User: The target is a transcriptional regulator, or possibly one domain of it: METTREKLIRATFDEVFSHGYQGASLADILAKAGVHKGSMYHFFANKKEMALAAIEETILKKNLEKYSYVETYTSGLLEAFYTQLKDTSVRDFKRGCPIANVVQEMSNIDEEFNTLMKSIYGAFRANIKAIFDKAIEVGEMKPCDTTKLALFTTSTIEGAILAAKASGNAQDYSDVIEELIAHIEGKR

The starting nanobody is: QLQLVESGGGLVQPGGSLRLSCEASGFTVRSYYMYWYRQAPGKQRELVAFITLRDGTYYADSVKGRFTISRDNAKNTVYLQMNSLRPEDTAIYYCAKLDFEGSDATFYWGKGTPVTVSS

Modelled complex:
């Protein structure tokens, strides 16, 4: 059973992902959540605090679910990662990447969004770095600068999503991911 | 000098409770994502809980409803309240900080505190 707070978080994230923070009206969020404004104020002082919470909680939960497998693998880790990257069935290319969308809209104009998005990108990069560090530990990959490789990898994934969003062609994402995989394979 | 020191572990009977503490120095816990992980003998380290910058909390399914993560900014300390403990909760519990300053995003780990749940 979804709580009132969970309904607000879900509706807020969906509206922000679809319309941007500035384009997501409080009225539309409340209607989607099925929650009265008075009930919202029990949990959040305003739309901004609700949006910051929704973005943080939703993205960090998804990243946890997406990358939690890393510590359980003793072999086939890079193959598992590549399979995950290639799976376009779970991606909404029309809306793009919720992280990149918020960074581009808000990070240069609001200090709280700036701080939040630094933290979220940091968590994303750390999760990707952990994959490469584990791959080296278990012998799937030669020692290398995993900090730089994680930065390159996360940037390339974001660029691939943006390319597909801009073109309307999911194949652009897949083509970029093929090149990314070839690059990582050269580190083996 | 950045430091994470866990404490509060020990031997407890099934159904019992423990409160773990992670005292931080060299940084402010309020400014970072803070995590509890555990590692049982012969097993891989697994996430137990974490707390976000806006005090959102997340728990592994195996501990949801039994464990509570919190922080006390005045004491610069993160807690893990563990209730209804089971033998499968036996592990070394680690506090961790996600460092995302500069260009190097990485996890920093505490030394760990052992928890044993047995009759």
């Amino acid at each position: 059973m979804e709580t009132t707070r969970e309904k607000l978080i879900r509706a807020t994230f969906d509206e922000v992902f679809s319309h941007g923070y500035q384009g997501a009206s409080l009225a539309d969020i409340l209607a989607k959540a099925g929650v009265h404004k008075g009930s919202m104020y029990h949990f959040f002082a305003n739309k901004k605090e609700m949006a910051l919470a929704a973005i943080e909680e939703t993205i960090l939960k998804k990243n946890l679910e997406k990358y939690s497998y890393v510590e359980t693998y003793t072999s086939g880790l890079l193959e598992a990662f590549y399979t995950q990257l290639k799976d376009t069935s779970v991606r909404d290319f029309k809306r793009g990447c919720p992280i990149a969308n918020v960074v581009q809209e808000m990070s240069n104009i609001d200090e709280e969004f700036n701080t939040l998005m630094k933290s979220i990108y940091g968590a994303f990069r750390a999760n990707i770095k952990a994959i490469f560090d584990k791959a080296i530990e278990v012998g799937e990959m030669k020692p290398c600068d995993t900090t730089k490789l994680a930065l390159f990898t996360t940037s390339t994934i974001e660029g691939a999503i943006l390319a597909a969003k801009a073109s309307g062609n999911a194949q652009d994402y897949s083509d970029v991911i093929e090149e990314l995989i070839a690059h990582i394979e050269g580190k083996r | 000098q950045l430091q994470l020191v866990e404490s509060g572990g020990g031997l407890v009977q099934p159904g019992g409770s423990l409160r773990l503490s992670c005292e931080a120095s060299g940084f402010t816990v309020r400014s970072y994502y803070m995590y509890w992980y555990r590692q049982a003998p012969g097993k891989q380290r697994e996430l137990v809980a974490f707390i976000t910058l806006r005090d959102g909390t997340y728990y592994a399914d195996s501990v949801k409803g039994r464990f509570t993560i919190s922080r006390d900014n005045a004491k610069n300390t993160v807690y893990l309240q563990m209730n209804s403990l089971r033998p499968e909760d036996t592990a070394i519990y680690y506090c961790a900080k996600l460092d995302f300053e500069g260009s190097d995003a990485t996890f920093y780990w505490g030394k760990g505190t052992p928890v044993t749940v047995s009759s």

Where does it sit?

Model: It lies across target helices, with CDR1 and CDR2 around the target's E56, L60 and L64, and CDR3 along its S119 to A126. Numbering is sequential along each chain, without an antibody scheme. All structures and binding effects described here come from a structure prediction model, not from experiments.

User: What does A105G do to the nanobody?

Model: A105 in CDR3 rests against target G122, R125 and A126. Computed binding stays about level, so the start remains the working design. Glycine only grazes those residues, suggesting that the methyl group contributes little here.

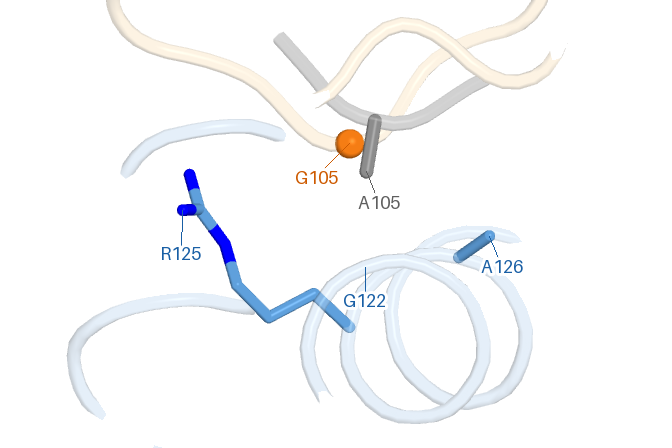
A105G beside target G122, R125 and A126, with the old side chain gray, the new one orange and target residues blue. The close-ups each come from a single predicted structure, whose polar contacts are dashed; the text goes by what most predictions agree on, which may be fewer bonds.

User: What about R54Y with F100V?

Model: R54 in CDR2 forms salt bridges with target E49 and E112 and touches L52, while F100 in CDR3 lies on target S119 and G122. The pair scores above the start and becomes the working design. Y54 keeps a backbone hydrogen bond to target E56 and nestles against L52, E56 and L116. V100 meets target K118, and binder L53 gains target T115. Aromatic packing may suit this partly nonpolar patch better than charge pairing, though either edit could be responsible.

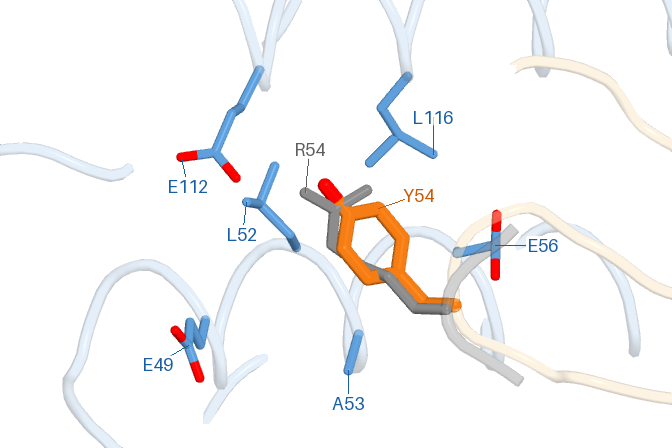
R54Y among target E49, L52, E56, E112 and L116.

User: And Y54F?

Model: This removes the hydroxyl from the ring lying against target L52, E56 and L116. Computed binding goes down sharply, and the edit is dropped. The nanobody can no longer be placed reliably. The hydroxyl appears important, but the contacts don't explain why, since Y54's hydrogen bond uses its backbone.

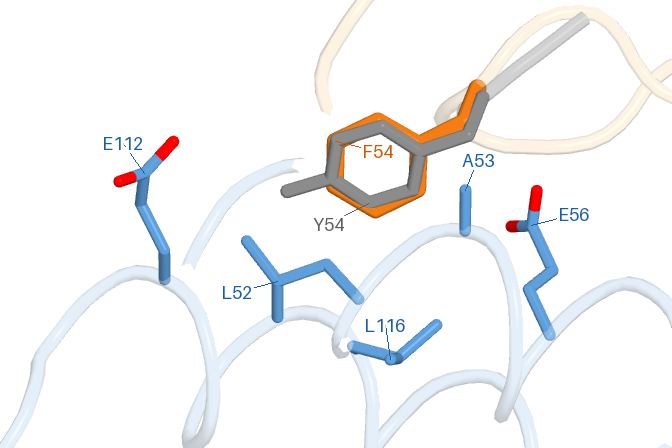
Y54F near target L52, A53, E56, E112 and L116.

User: How do Y58F and D104T fare together?

Model: Y58 in CDR2 touches target L64, and D104 in CDR3 just brushes target T147. This design scores below the working design, which stays. F58 spreads over target E57, L60, K61 and L64, and T104 settles against T147. However, binder L53 and V100 lose target T115 and K118, which may outweigh the added packing.

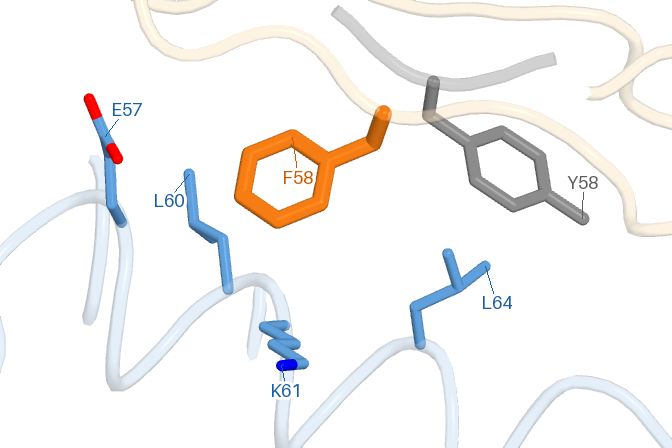
Y58F with target E57, L60, K61 and L64.

User: What does Y58F do alone?

Model: The tyrosine against target L64 loses its hydroxyl while binder D104 stays. That is predicted to diminish binding greatly, so Y58 is kept. No dependable arrangement emerges to show why. D104T apparently softens the damage when the two edits come together.

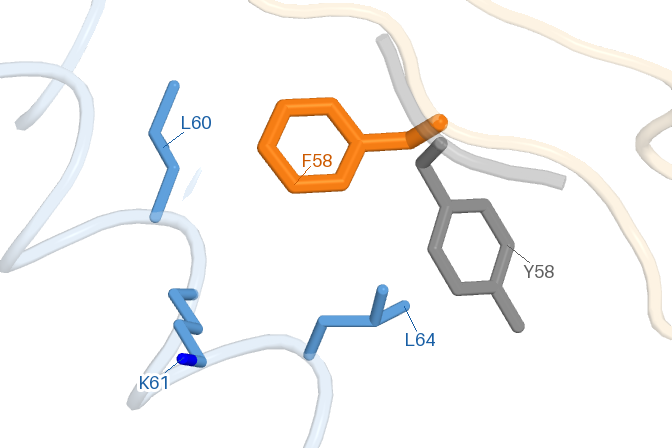
Y58F beside target L60, K61 and L64.

User: What happens with Y54R and D104S?

Model: Y54 sits against target L52, E56 and L116, and D104 hardly reaches target T147. Computed binding goes down, and neither edit is kept. R54 recovers its salt bridges to target E49 and E112, while S104 remains marginal. Binder L53 and V100 again lose target T115 and K118. The salt bridges seem a poor trade for tyrosine's packing, although the serine may contribute too.

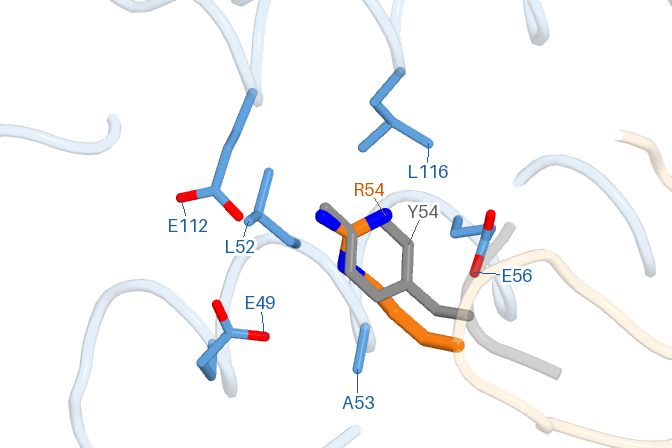
Y54R among target E49, L52, E56, E112 and L116.

User: And Y58M with L98H?

Model: Y58 contacts target L64, and L98 in CDR3 covers target G122 and A123. The design scores far below the working design and is set aside. Its placement is too uncertain to read contacts from. Polar histidine may suit that small nonpolar surface badly, but losing Y58 could be enough by itself.

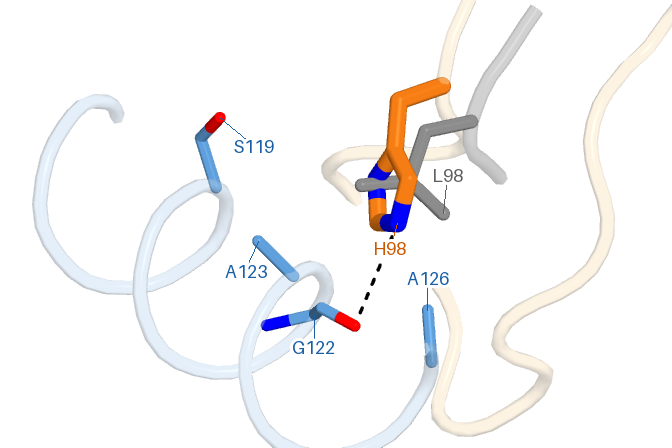
L98H near target S119, G122, A123 and A126.

User: What does Y33T change?

Model: Y33 in CDR1 hydrogen-bonds to target E56 and lies against E56, L60, S119 and A123. The edit is predicted to diminish binding, so tyrosine stays. T33 retains the bond and the L60 contact but no longer reaches S119 or A123, and binder T52 and Y54 lose their bonds to E56. The ring probably helps hold the neighboring loop in position.

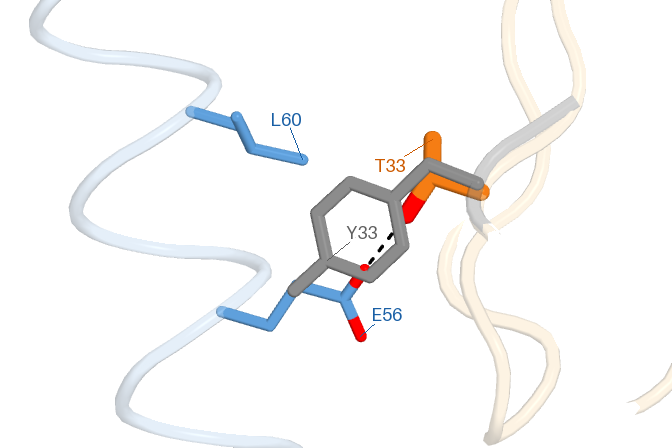
Y33T by target E56 and L60, with the old binder overlaid on the new pose.

User: How about Y33W with D55G?

Model: Y33 spans target E56, L60, S119 and A123, whereas D55 in CDR2 only skims E56. Computed binding goes down, leaving the working design unchanged. W33 still bonds to target E56 and gains I120, but loses L60. The larger ring may fit less well between the helices, or glycine may loosen CDR2.

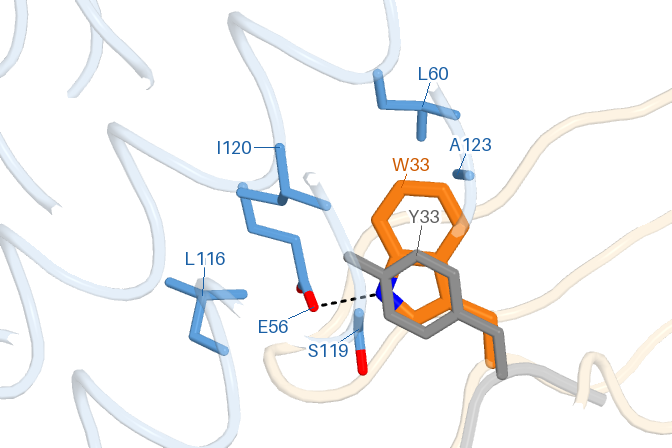
Y33W among target E56, L60, S119, I120 and A123.

User: What about D104A with A105V?

Model: D104 has only a glancing contact with target T147, and A105 rests on target G122 and R125. Together the edits are predicted to boost binding, and this becomes the working design. A104 lightly brushes R125 and T147, while V105 keeps alanine's partners. These contacts explain little, though removing a poorly paired charge might lower the cost of shedding water.

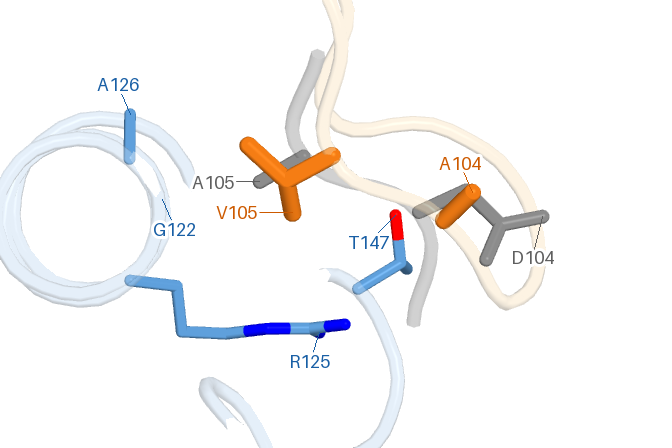
A105V and D104A beside target G122, R125, A126 and T147.

User: And Y33F with Y54Q?

Model: Y33 hydrogen-bonds to target E56, and Y54 now lies against target L52, A53, E56 and L116. Computed binding goes down steeply, so both tyrosines stay. F33 touches target L60, S119, I120 and A123 but cannot bond to E56. Q54 keeps its backbone bond yet loses target A53 and L116. Either the missing hydroxyl or the reduced packing could account for the fall.

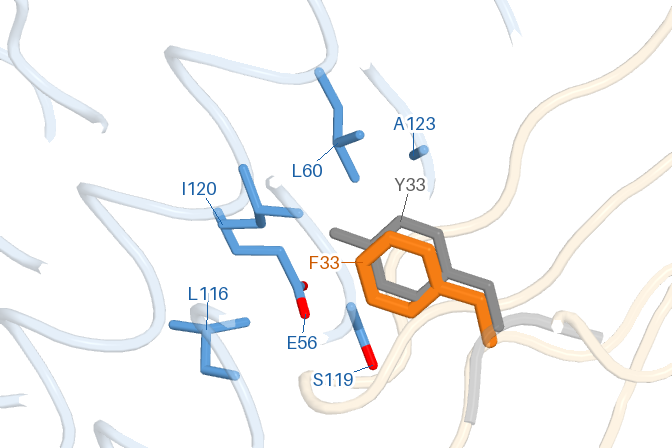
Y33F among target E56, L60, S119, I120 and A123.

User: How does L53Y fare?

Model: L53 in CDR2 bonds through its backbone to target E56 and tucks against T115, L116 and S119. The variant scores far below the working design and is discarded. The model finds no convincing way to dock it, perhaps because tyrosine is too bulky for the space leucine fills.

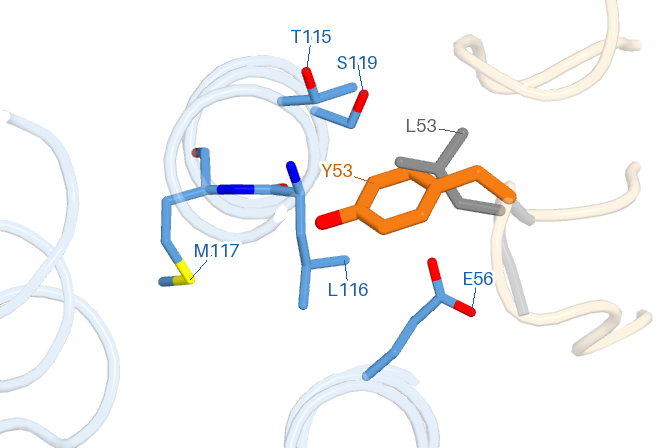
L53Y near target E56, T115, L116 and S119, with the variant overlaid on the earlier pose.

User: What does V105G do?

Model: V105 presses on target G122 and R125. Computed binding goes up, making this the working design. G105 makes only faint contacts, but its neighbor A104 gains a backbone hydrogen bond to target R125, and binder Y33 and Y58 take over target L60 from F50. Glycine may let the loop settle differently. Since A105G is about neutral in the starting design, the benefit probably depends on the surrounding residues or on removing valine's bulk.

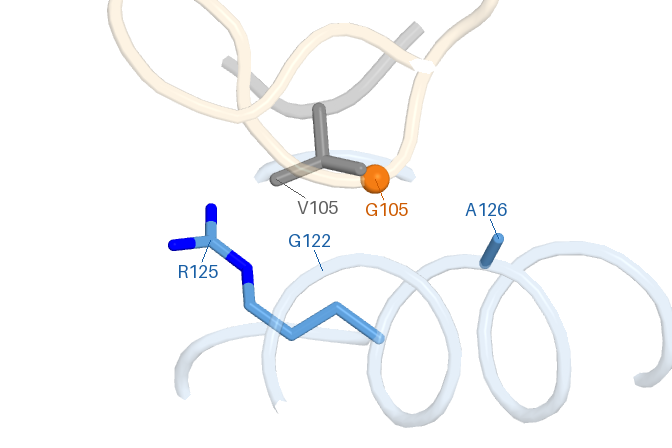
V105G beside target G122, R125 and A126.

User: And A104E?

Model: A104 holds target R125 through that backbone bond. The edit is predicted to diminish binding, so alanine stays. E104 leans on R125 and forms a salt bridge in place of the backbone bond. Meanwhile, binder Y33 and Y58 lose target L60, and framework Q44 loses a hydrogen bond to target E137. The charge pair may shift the nanobody at those contacts' expense.

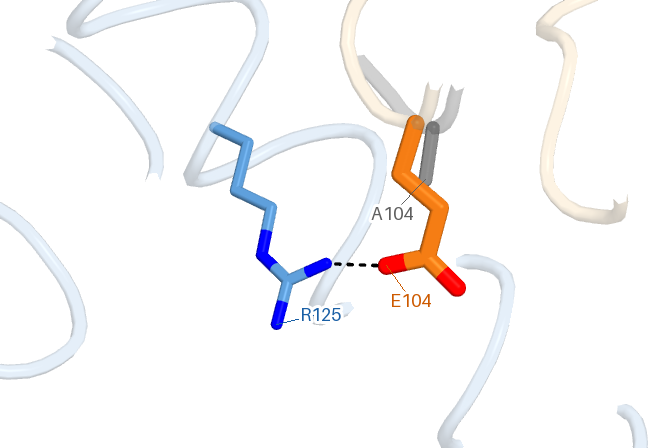
A104E next to target R125.

User: What happens with Y33D and T106Y?

Model: Y33 bonds to target E56 and touches L60, S119 and A123, while T106 in CDR3 meets target K129 and T147. The pair scores far below the working design and is not kept. No trustworthy complex is predicted. Aspartate could repel E56, and tyrosine could crowd CDR3, but the effects cannot be separated.

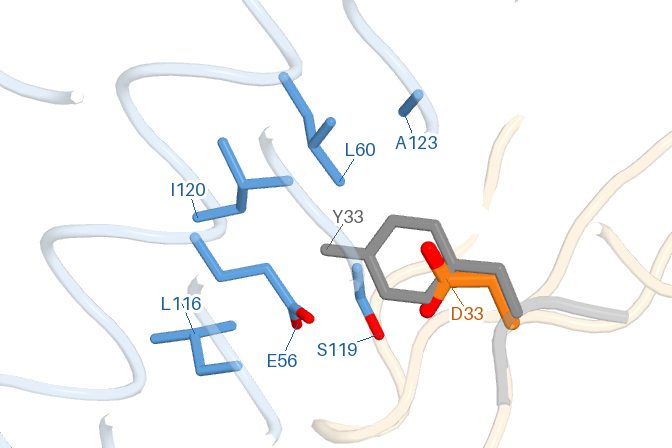
Y33D near target E56, L60, S119 and A123, with the variant overlaid on the earlier pose.

User: How about L53I with Y58I?

Model: L53 contacts target T115 and L116 and bonds to E56, while Y58 covers target L60 and L64. Computed binding goes down, and the working design stands. Both isoleucines keep those partners, although binder Y54 loses target A53. Such similar contacts leave the cause unclear, but branching near the backbone may fit less snugly.

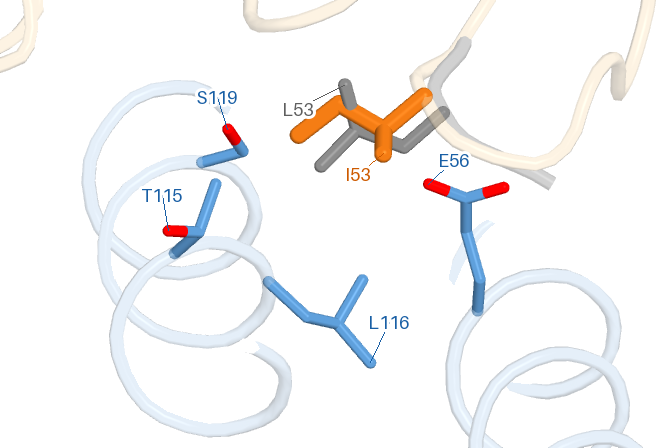
L53I beside target E56, T115, L116 and S119.

User: Which design comes out best overall?

Model: The one carrying R54Y, F100V, D104A and A105G relative to the start, which it scores far above, with a confidently predicted interface: QLQLVESGGGLVQPGGSLRLSCEASGFTVRSYYMYWYRQAPGKQRELVAFITLYDGTYYADSVKGRFTISRDNAKNTVYLQMNSLRPEDTAIYYCAKLDVEGSAGTFYWGKGTPVTVSS

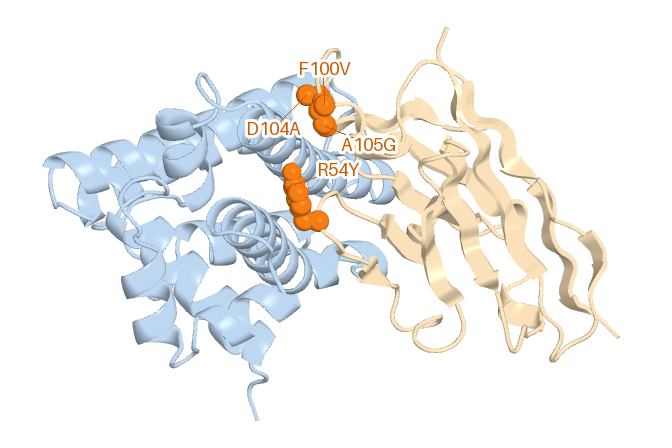
The final complex, with the target pale blue, the binder pale orange and side chains that differ from the start as orange spheres.

User: What does this target want from a binder?

Model: The predictions favor hydrogen bonds converging on target E56, from binder Y33 and T52 and the backbone at 53 and 54, surrounded by nonpolar packing. On the binder, they prefer tyrosine at 33 for its reach and hydroxyl, leucine at 53 against target T115 and L116, tyrosine at 54 against target L52 and L116, and tyrosine at 58 over target L60 and L64.

In CDR3, the favored design has L98 on target G122 and A123, V100 on target K118, and small, uncharged residues at 104 and 105, where the backbone meets target R125. The predictions argue against replacing those three tyrosines, even with phenylalanine, putting a bulky ring at 53, or adding salt bridges at the cost of packing elsewhere.